Client: The target is an alpha/beta fold family hydrolase from Alphaproteobacteria.

Target sequence: MGAATRTIEANGFRFAVDEAGQGDHLALCLHGFPESRFSWRFQLPLLAELGYRAWAPDLRGYGETEPRPQDVASYRIERLLVDVAALIDASGARRVTLIGHDWGAGLAWAFAANRVRPLERLVIMNVPHPAVFAKVIRRSPRQLLRSWYMFLFQIPGLPEWLNTAGDARAIRRAFRGMAVDKTRFPDEVLDRYAHDARRPGAMTGMVNWYRAVMRHPGLMAGPWPKIETPTLVVWGEADAALGLETLDGTDTYVENLTIRRLPGVSHWVQQEAPEQVNAILREWLSGTA

Starting minibinder sequence: MKTGRERKAERLLRKTRRAMDRLRKNPTDETRDEFQIQFAIVIEVMTLPELGELIEEVHRAFQ

Folding the sequences together gives this model.
């Protein structure tokens, strides 16, 4: 039985959620920019096979989830954390494993560090711990250059136009241009992400995640209590946006940390190398850690 | 007397402004790409105050 799309009402939103599997142990999968729940398409069946009820929501501002607030303050980290908590509560699950990629991983770091809800396990993909990232970006001209888009995104209106123009050409190029294995991003995959990026108001919502953290860092500025939840970090080493050096010092913030690095795999780790990612997940989620 | 970094920043800022003007006058995939590339290049050499000024300048240009 493949994934089915459901609407889950939580925190005043109607979340579009892909669901696979069943039971009392929720695996909640948080996508990043400029993705959607679709980025988890290869992991949902694996998680169901492993005995999880797997959920991949379109996050606030993304995909088919509504409403889609247009103001920056609606995307403050605290508001996004409440969405995750509300999705967990709506699931009724007593056991929760949280899995994040990109912005979803940034949210997952903050969720775990602030103990918003009990987590059995935490899985992070290709986003550094925010405290480590903050230190590296201050000291690394290379990482600052890789982060150019974060500064462009602060300009009102312009990123919305640039990212949606030409049938979302910039979005299509972000996937295929960064991917090492470009065959994993055929036109039908890119068409899906381009369609979502061009939904009315979508790019504003998506870019507002970047604006909100710059203007209203809130919990993203710390303090960063040590995470006691057993944590797996999966890292595609060929990430053009986030350098490998941003992993240095992660153990300062995590008591039980496992890192698995994938040479020759880009930022788009779970979509580009699903077989390798799924093998790592199967091994780690099945173990006692 | 300007430093080497300051001279480089000024040169790259001029290139960024030209790309911005071309984009404003004729928005195409090529002019969008050129502006994004030049923006990425110039911020590498900027101080935070200089970046703030550039963001304001770009904002004004596209109002």
């Amino acid at each position: 039985m493949g994934a089915a799309t459901r609407t889950i009402e939580a925190n005043g939103f109607r979340f579009a959620v892909d669901e696979a599997g069943q039971g009392d142990h929720l695996a909640l999968c948080l996508h990043g920019f400029p993705e959607s729940r679709f980025s988890w398409r290869f992991q949902l069946p694996l998680l169901a096979e492993l005995g999880y009820r797997a959920w991949a929501p379109d996050l606030r501002g993304y995909g088919e989830t509504e409403p889609r607030p247009q103001d920056v303050a609606s995307y403050r980290i605290e508001r996004l954390l409440v969405d995750v908590a509300a999705l967990i509560d709506a699931s009724g699950a007593r056991r929760v494993t949280l899995i994040g990629h990109d912005w979803g991983a940034g949210l997952a770091w903050a969720f775990a560090a602030n103990r918003v809800r009990p987590l059995e396990r935490l899985v992070i993909m290709n986003v550094p711990h925010p405290a480590v990232f903050a230190k590296v970006i201050r000291r690394s001209p290379r990482q600052l250059l890789r982060s150019w888009y974060m500064f462009l995104f602060q300009i009102p209106g312009l990123p919305e136009w640039l990212n949606t123009a030409g049938d979302a050409r910039a979005i299509r190029r972000a996937f295929r241009g960064m991917a090492v294995d470009k065959t994993r991003f055929p036109d039908e995959v890119l068409d899906r992400y381009a369609h979502d990026a061009r939904r009315p108001g979508a790019m504003t919502g998506m870019v507002n995640w970047y604006r909100a953290v710059m203007r209203h860092p809130g919990l993203m500025a710390g303090p960063w209590p040590k995470i006691e939840t057993p944590t797996l970090v999966v890292w595609g080493e060929a990430d053009a946006a986030l350098g490998l050096e941003t992993l240095d010092g992660t153990d300062t913030y995590v008591e039980n940390l496992t890192i698995r690095r994938l040479p020759g795999v880009s930022h788009w780790v779970q979509q580009e190398a699903p077989e390798q990612v799924n093998a790592i997940l199967r091994e780690w989620l099945s173990g006692t850690a | 007397m300007k430093t080497g970094r300051e001279r480089k920043a000024e040169r790259l800022l001029r290139k960024t402004r030209r790309a911005m003007d071309r984009l404003r006058k004729n928005p195409t995939d090529e002019t969008r790409d050129e502006f994004q590339i030049q923006f990425a290049i110039v911020i590498e050499v900027m101080t935070l105050p200089e970046l703030g000024e550039l963001i304001e300048e770009v904002h004004r240009a596209f109002q």

Consultant: Every structure and outcome here is a model's prediction rather than an experimental measurement.

Client: Take D33Y, in the binder's second helix. The starting design, our reference, has no reliable placement on the target, so Asp33's partners are unknown. Is this variant predicted to bind more tightly or more loosely?

Consultant: More loosely. The change trades a small acid for a bulky aromatic ring, but the variant cannot be placed reliably either, so no contact explains the loss.

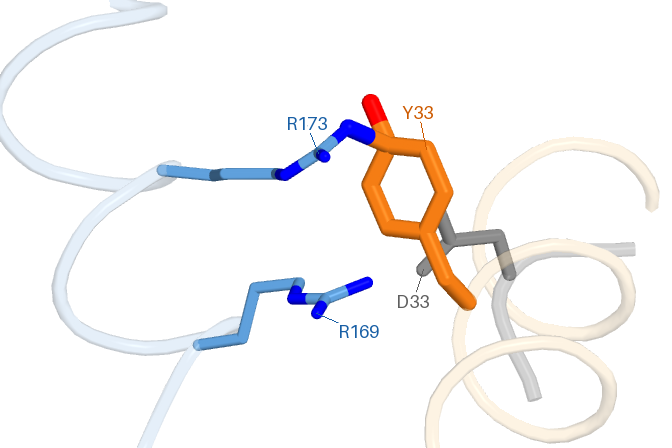
Binder change D33Y, with the old side chain in gray, the new one in orange, and target Arg169 and Arg173 in blue. Each close-up shows one of several predicted models, with close polar atoms joined by dashes; only those that persist from model to model count as bonds in the text.

Client: H59W replaces His59 in the binder's third helix, also without known partners. Is it predicted to bind more strongly?

Consultant: No, the prediction is for weaker binding. Tryptophan needs more room than histidine, though with the docking uncertain, crowding is only a guess.

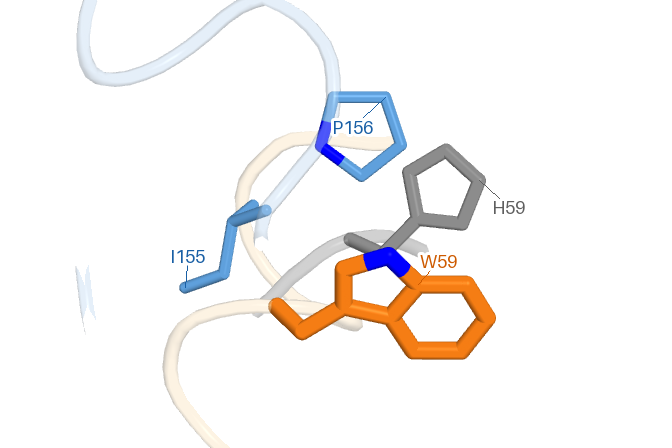
Binder change H59W, with target Ile155 and Pro156.

Client: D29Q swaps Asp29, in the binder's second helix, for a longer, neutral amide. Would this variant lose grip?

Consultant: Asp29 has no assignable contacts in the reference, but yes, the modelled grip loosens. The lost negative charge may matter, although Gln29's surroundings are too uncertain to tell.

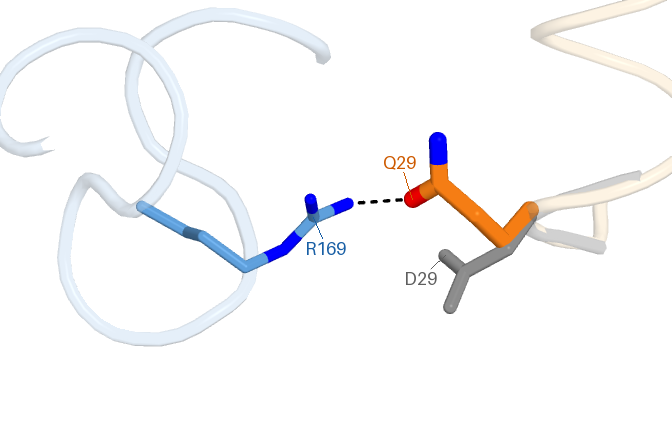
Binder change D29Q, with target Arg169 and the old binder laid onto the new pose.

Client: A40L enlarges Ala40 on the same binder helix, its partners likewise unknown. Does that improve recognition of the target?

Consultant: No, predicted recognition worsens. Leucine offers more hydrophobic surface but needs space to bury it. The binder remains unsettled, leaving the cause open.

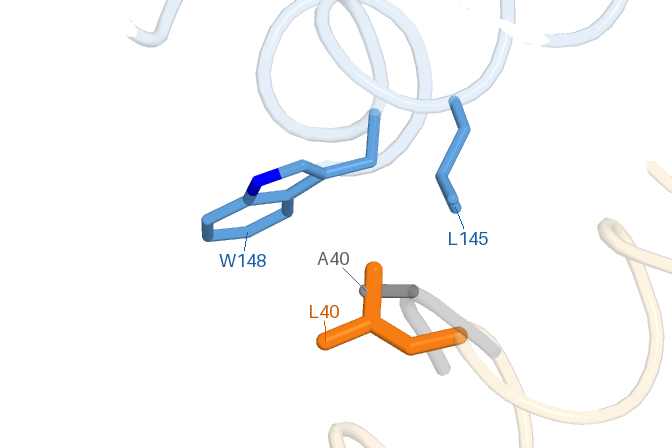
Binder change A40L, with target Leu145 and Trp148.

Client: D33Q keeps binder position 33 polar while removing its charge. Tighter or looser than the reference?

Consultant: Looser, by prediction, with no trustworthy contacts before or after. Glutamine and tyrosine both fall short here, which suggests that the acid itself is useful.

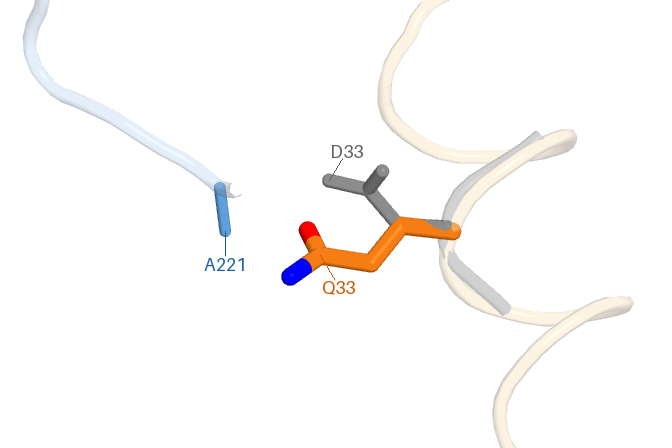
Binder change D33Q, with target Ala221 and the old binder superimposed on the new pose.

Client: Q36M replaces Gln36 in the binder's second helix, whose contacts are unresolved. Is stronger binding expected?

Consultant: No, it is expected to be weaker. Methionine has a similar reach but lacks the amide's hydrogen bonding. Without a dependable complex, I cannot say whether that is responsible.

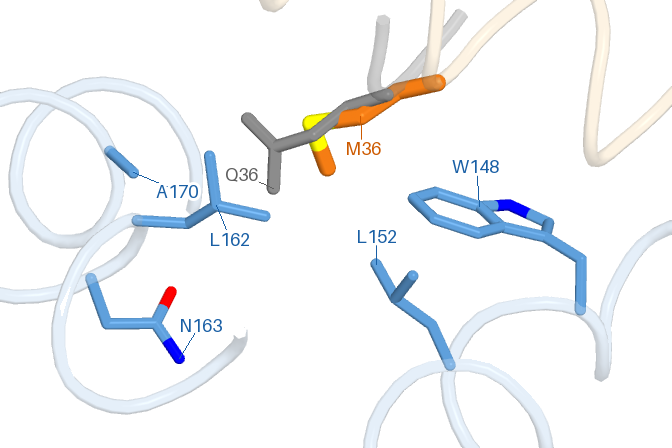
Binder change Q36M, with target residues including Trp148, Leu152 and Leu162.

Client: With R32W, an aromatic ring replaces the flexible, positively charged Arg32 on that binder helix. Would the grip suffer?

Consultant: Arg32's partners are unclear, but yes, the computed grip loosens. Trp32 cannot be located confidently either, so the loss is unexplained. The starting design remains the reference.

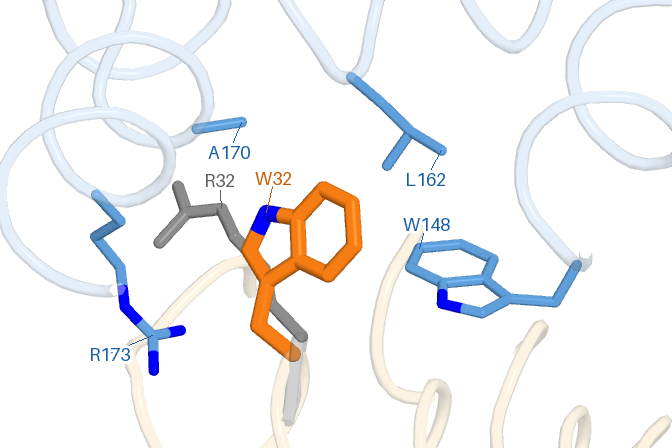
Binder change R32W, with target Trp148, Leu162, Ala170 and Arg173 and the old binder laid onto the new pose.

Client: E44S shortens and neutralizes Glu44, another second-helix binder residue without defined contacts. Does recognition improve?

Consultant: Yes, predicted recognition improves, and the binder now takes a definite position, with its Ser44 against target Leu145. A long, charged glutamate probably suits that hydrophobic spot poorly, because burying a charge means stripping away its water. Small, neutral serine would be easier to accommodate. E44S is carried forward in the new reference.

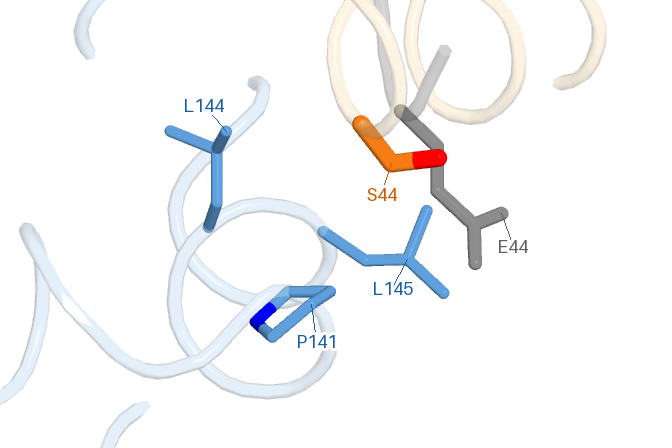
Binder change E44S, with target Pro141, Leu144 and Leu145.

Client: In this reference, binder Asp29 rests against target Arg169 and forms a salt bridge with it. Does D29V bind more tightly or more loosely?

Consultant: Far more loosely in the prediction, and the binder loses its clear placement. Valine cannot pair with arginine's positive charge. Since glutamine also fares worse here, polarity alone seems a poor substitute for the acid.

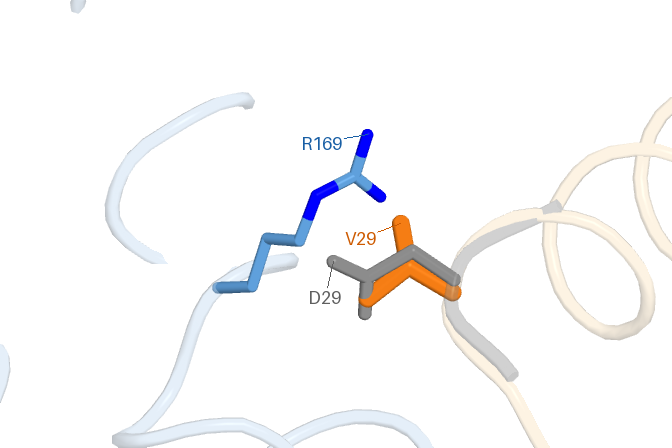
Binder change D29V, with target Arg169 and the variant laid onto the earlier design's pose.

Client: Binder His59 now lies against Pro156, in a target loop. Is H59M predicted to bind more strongly?

Consultant: No, predicted binding is far weaker, and the docking becomes uncertain. Histidine's compact, flat ring may fit against proline in a way that a flexible methionine cannot.

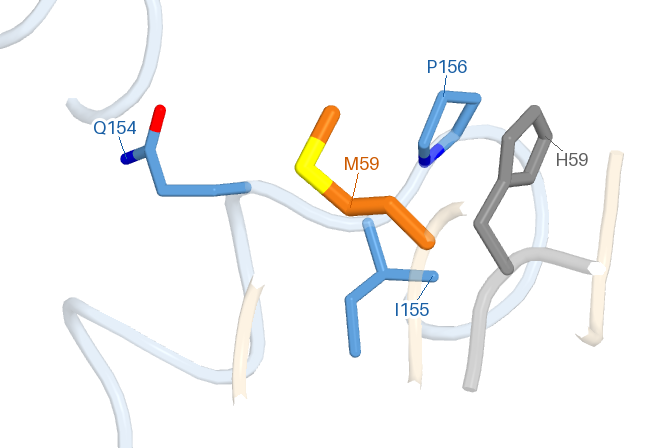
Binder change H59M, with target Gln154, Ile155 and Pro156.

Client: Phe39, in the binder's second helix, nestles against target Phe151 and Leu152. Would F39Y lose grip?

Consultant: Yes, the modelled grip loosens, and no reliable arrangement remains. Tyrosine adds only a hydroxyl, but in such a hydrophobic patch that group may lack both room and a hydrogen-bond partner.

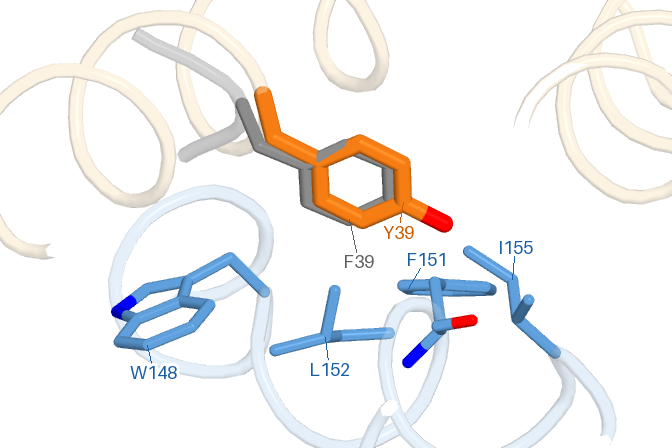
Binder change F39Y, with target Trp148, Phe151, Leu152 and Ile155.

Client: Binder Asp33 forms salt bridges with target Arg169 and Arg173 in the reference. Does D33T improve recognition?

Consultant: No, computed recognition worsens, and Thr33's contacts cannot be assigned. Threonine, glutamine and tyrosine differ widely in shape but are all neutral, so losing the charge that complements these arginines is the likeliest shared cause.

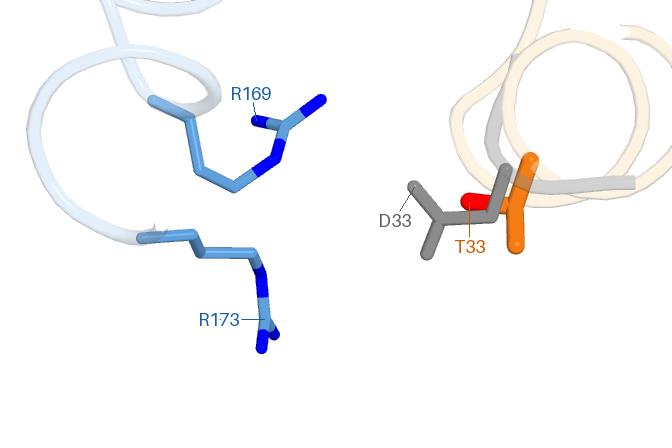
Binder change D33T, with target Arg169 and Arg173.

Client: H59R puts arginine where binder His59 meets target Pro156. Is binding tighter or looser?

Consultant: It is predicted to be looser, with the binder's position again in doubt. Arginine, methionine and tryptophan all reach farther than histidine, so this site may prefer a compact ring. The reference still carries only E44S.

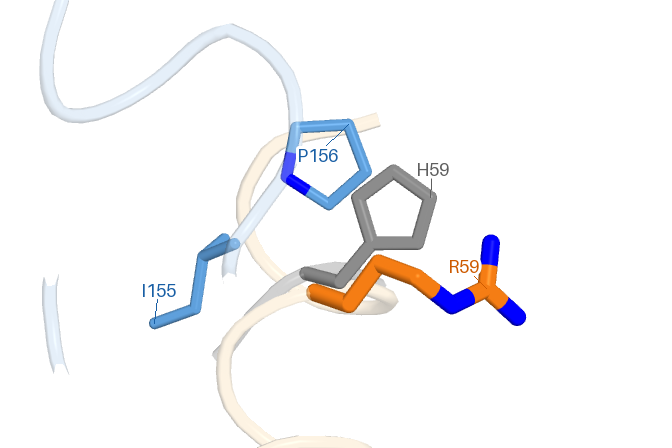
Binder change H59R, with target Ile155 and Pro156.

Client: Leu48, in the binder's third helix, makes no consistent contact with the target. Is L48F expected to bind more strongly?

Consultant: Yes, predicted binding is far stronger. Binder Phe48 reaches target Phe151. Elsewhere, binder Gln36 gains contact with target Leu162, and binder Ile55 with target Phe151. The larger aromatic side chain plausibly spans a gap that leucine leaves open, helping both helices settle onto the target. L48F joins E44S in the reference.

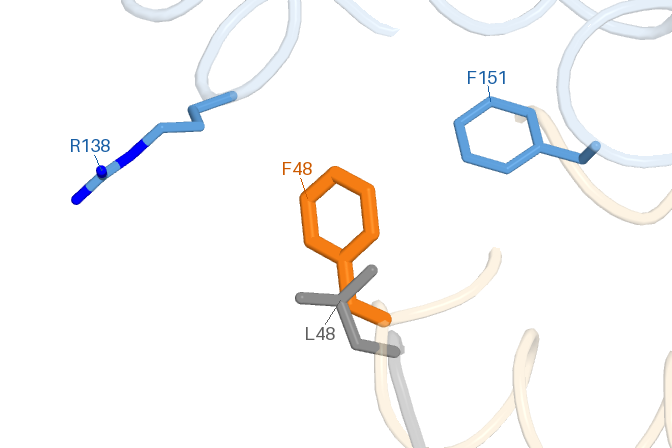
Binder change L48F, with target Arg138 and Phe151.

Client: Ile43, in the binder's second helix, sits against target Trp148 and Phe151. Would I43Y lose grip?

Consultant: Yes, the computed grip loosens greatly, and the complex is no longer well defined. Isoleucine probably fills the space beside those rings already, leaving little room for a bulky tyrosine with a polar tip. The reference keeps Ile43.

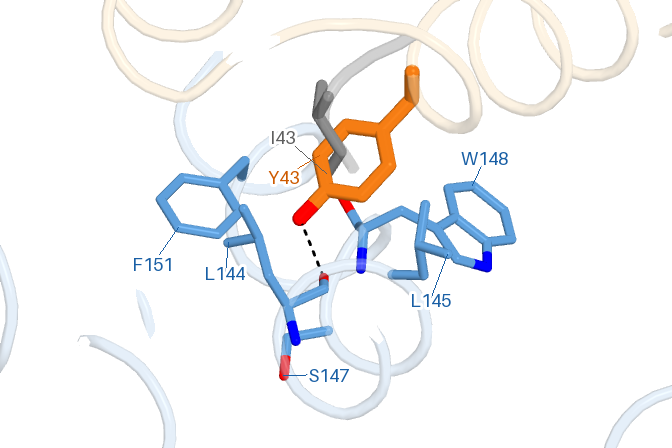
Binder change I43Y, with target residues including Leu144, Trp148 and Phe151.

Client: Leu51, in the binder's third helix, touches target Phe151. Does L51I improve recognition?

Consultant: Yes, predicted recognition improves greatly. Binder Ile51 keeps target Phe151 and also meets target Leu144. Meanwhile, binder Ile43 loses contact with target Trp148, and binder Phe62 with target Trp161. Isoleucine is the same size as leucine but branches nearer the backbone, so a better shape match may outweigh those losses. L51I is kept.

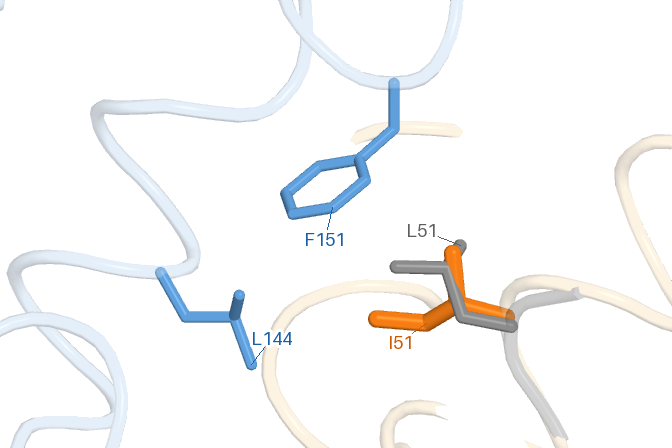
Binder change L51I, with target Leu144 and Phe151.

Client: Which design ranks best overall?

Consultant: The one combining E44S, L48F and L51I. It is predicted to bind far better than the start, with a confidently modelled interface.

Its sequence: MKTGRERKAERLLRKTRRAMDRLRKNPTDETRDEFQIQFAIVISVMTFPEIGELIEEVHRAFQ

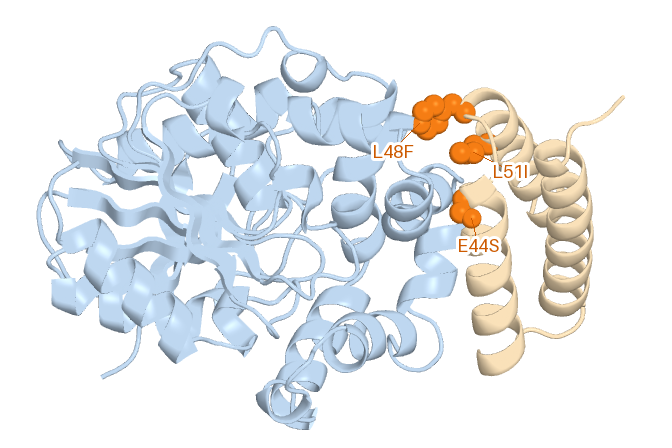
The whole final complex, with the target in pale blue, the binder in pale orange and the side chains that differ from the start as orange spheres.

Client: What does this target want from a binder?

Consultant: The predictions favor closely fitted hydrophobic side chains around target Phe151, supplied by binder Phe39, Ile43, Phe48, Ile51 and Ile55. They prefer an aromatic ring to leucine at binder position 48, and isoleucine's branching at 51. Nearby, they favor small residues: binder Ala40 against target Trp148, and the neutral binder Ser44 against target Leu145.

At target Arg169 and Arg173, they favor negative charge, provided by binder Asp29 and Asp33. They also favor keeping the compact ring of binder His59 on target Pro156. Binder Arg32 and Gln36 both touch target Leu162, though each is compared with only one alternative, in a design whose placement is uncertain. Binder Leu23, Pro27, Phe35, Val58 and Phe62 extend the hydrophobic contact, but no variant probes them.

On the binder, the predictions argue against neutralizing either aspartate, placing glutamate at 44, enlarging Ala40, lengthening the side chain at 59, or bringing tyrosine into the hydrophobic patch at 39 or 43.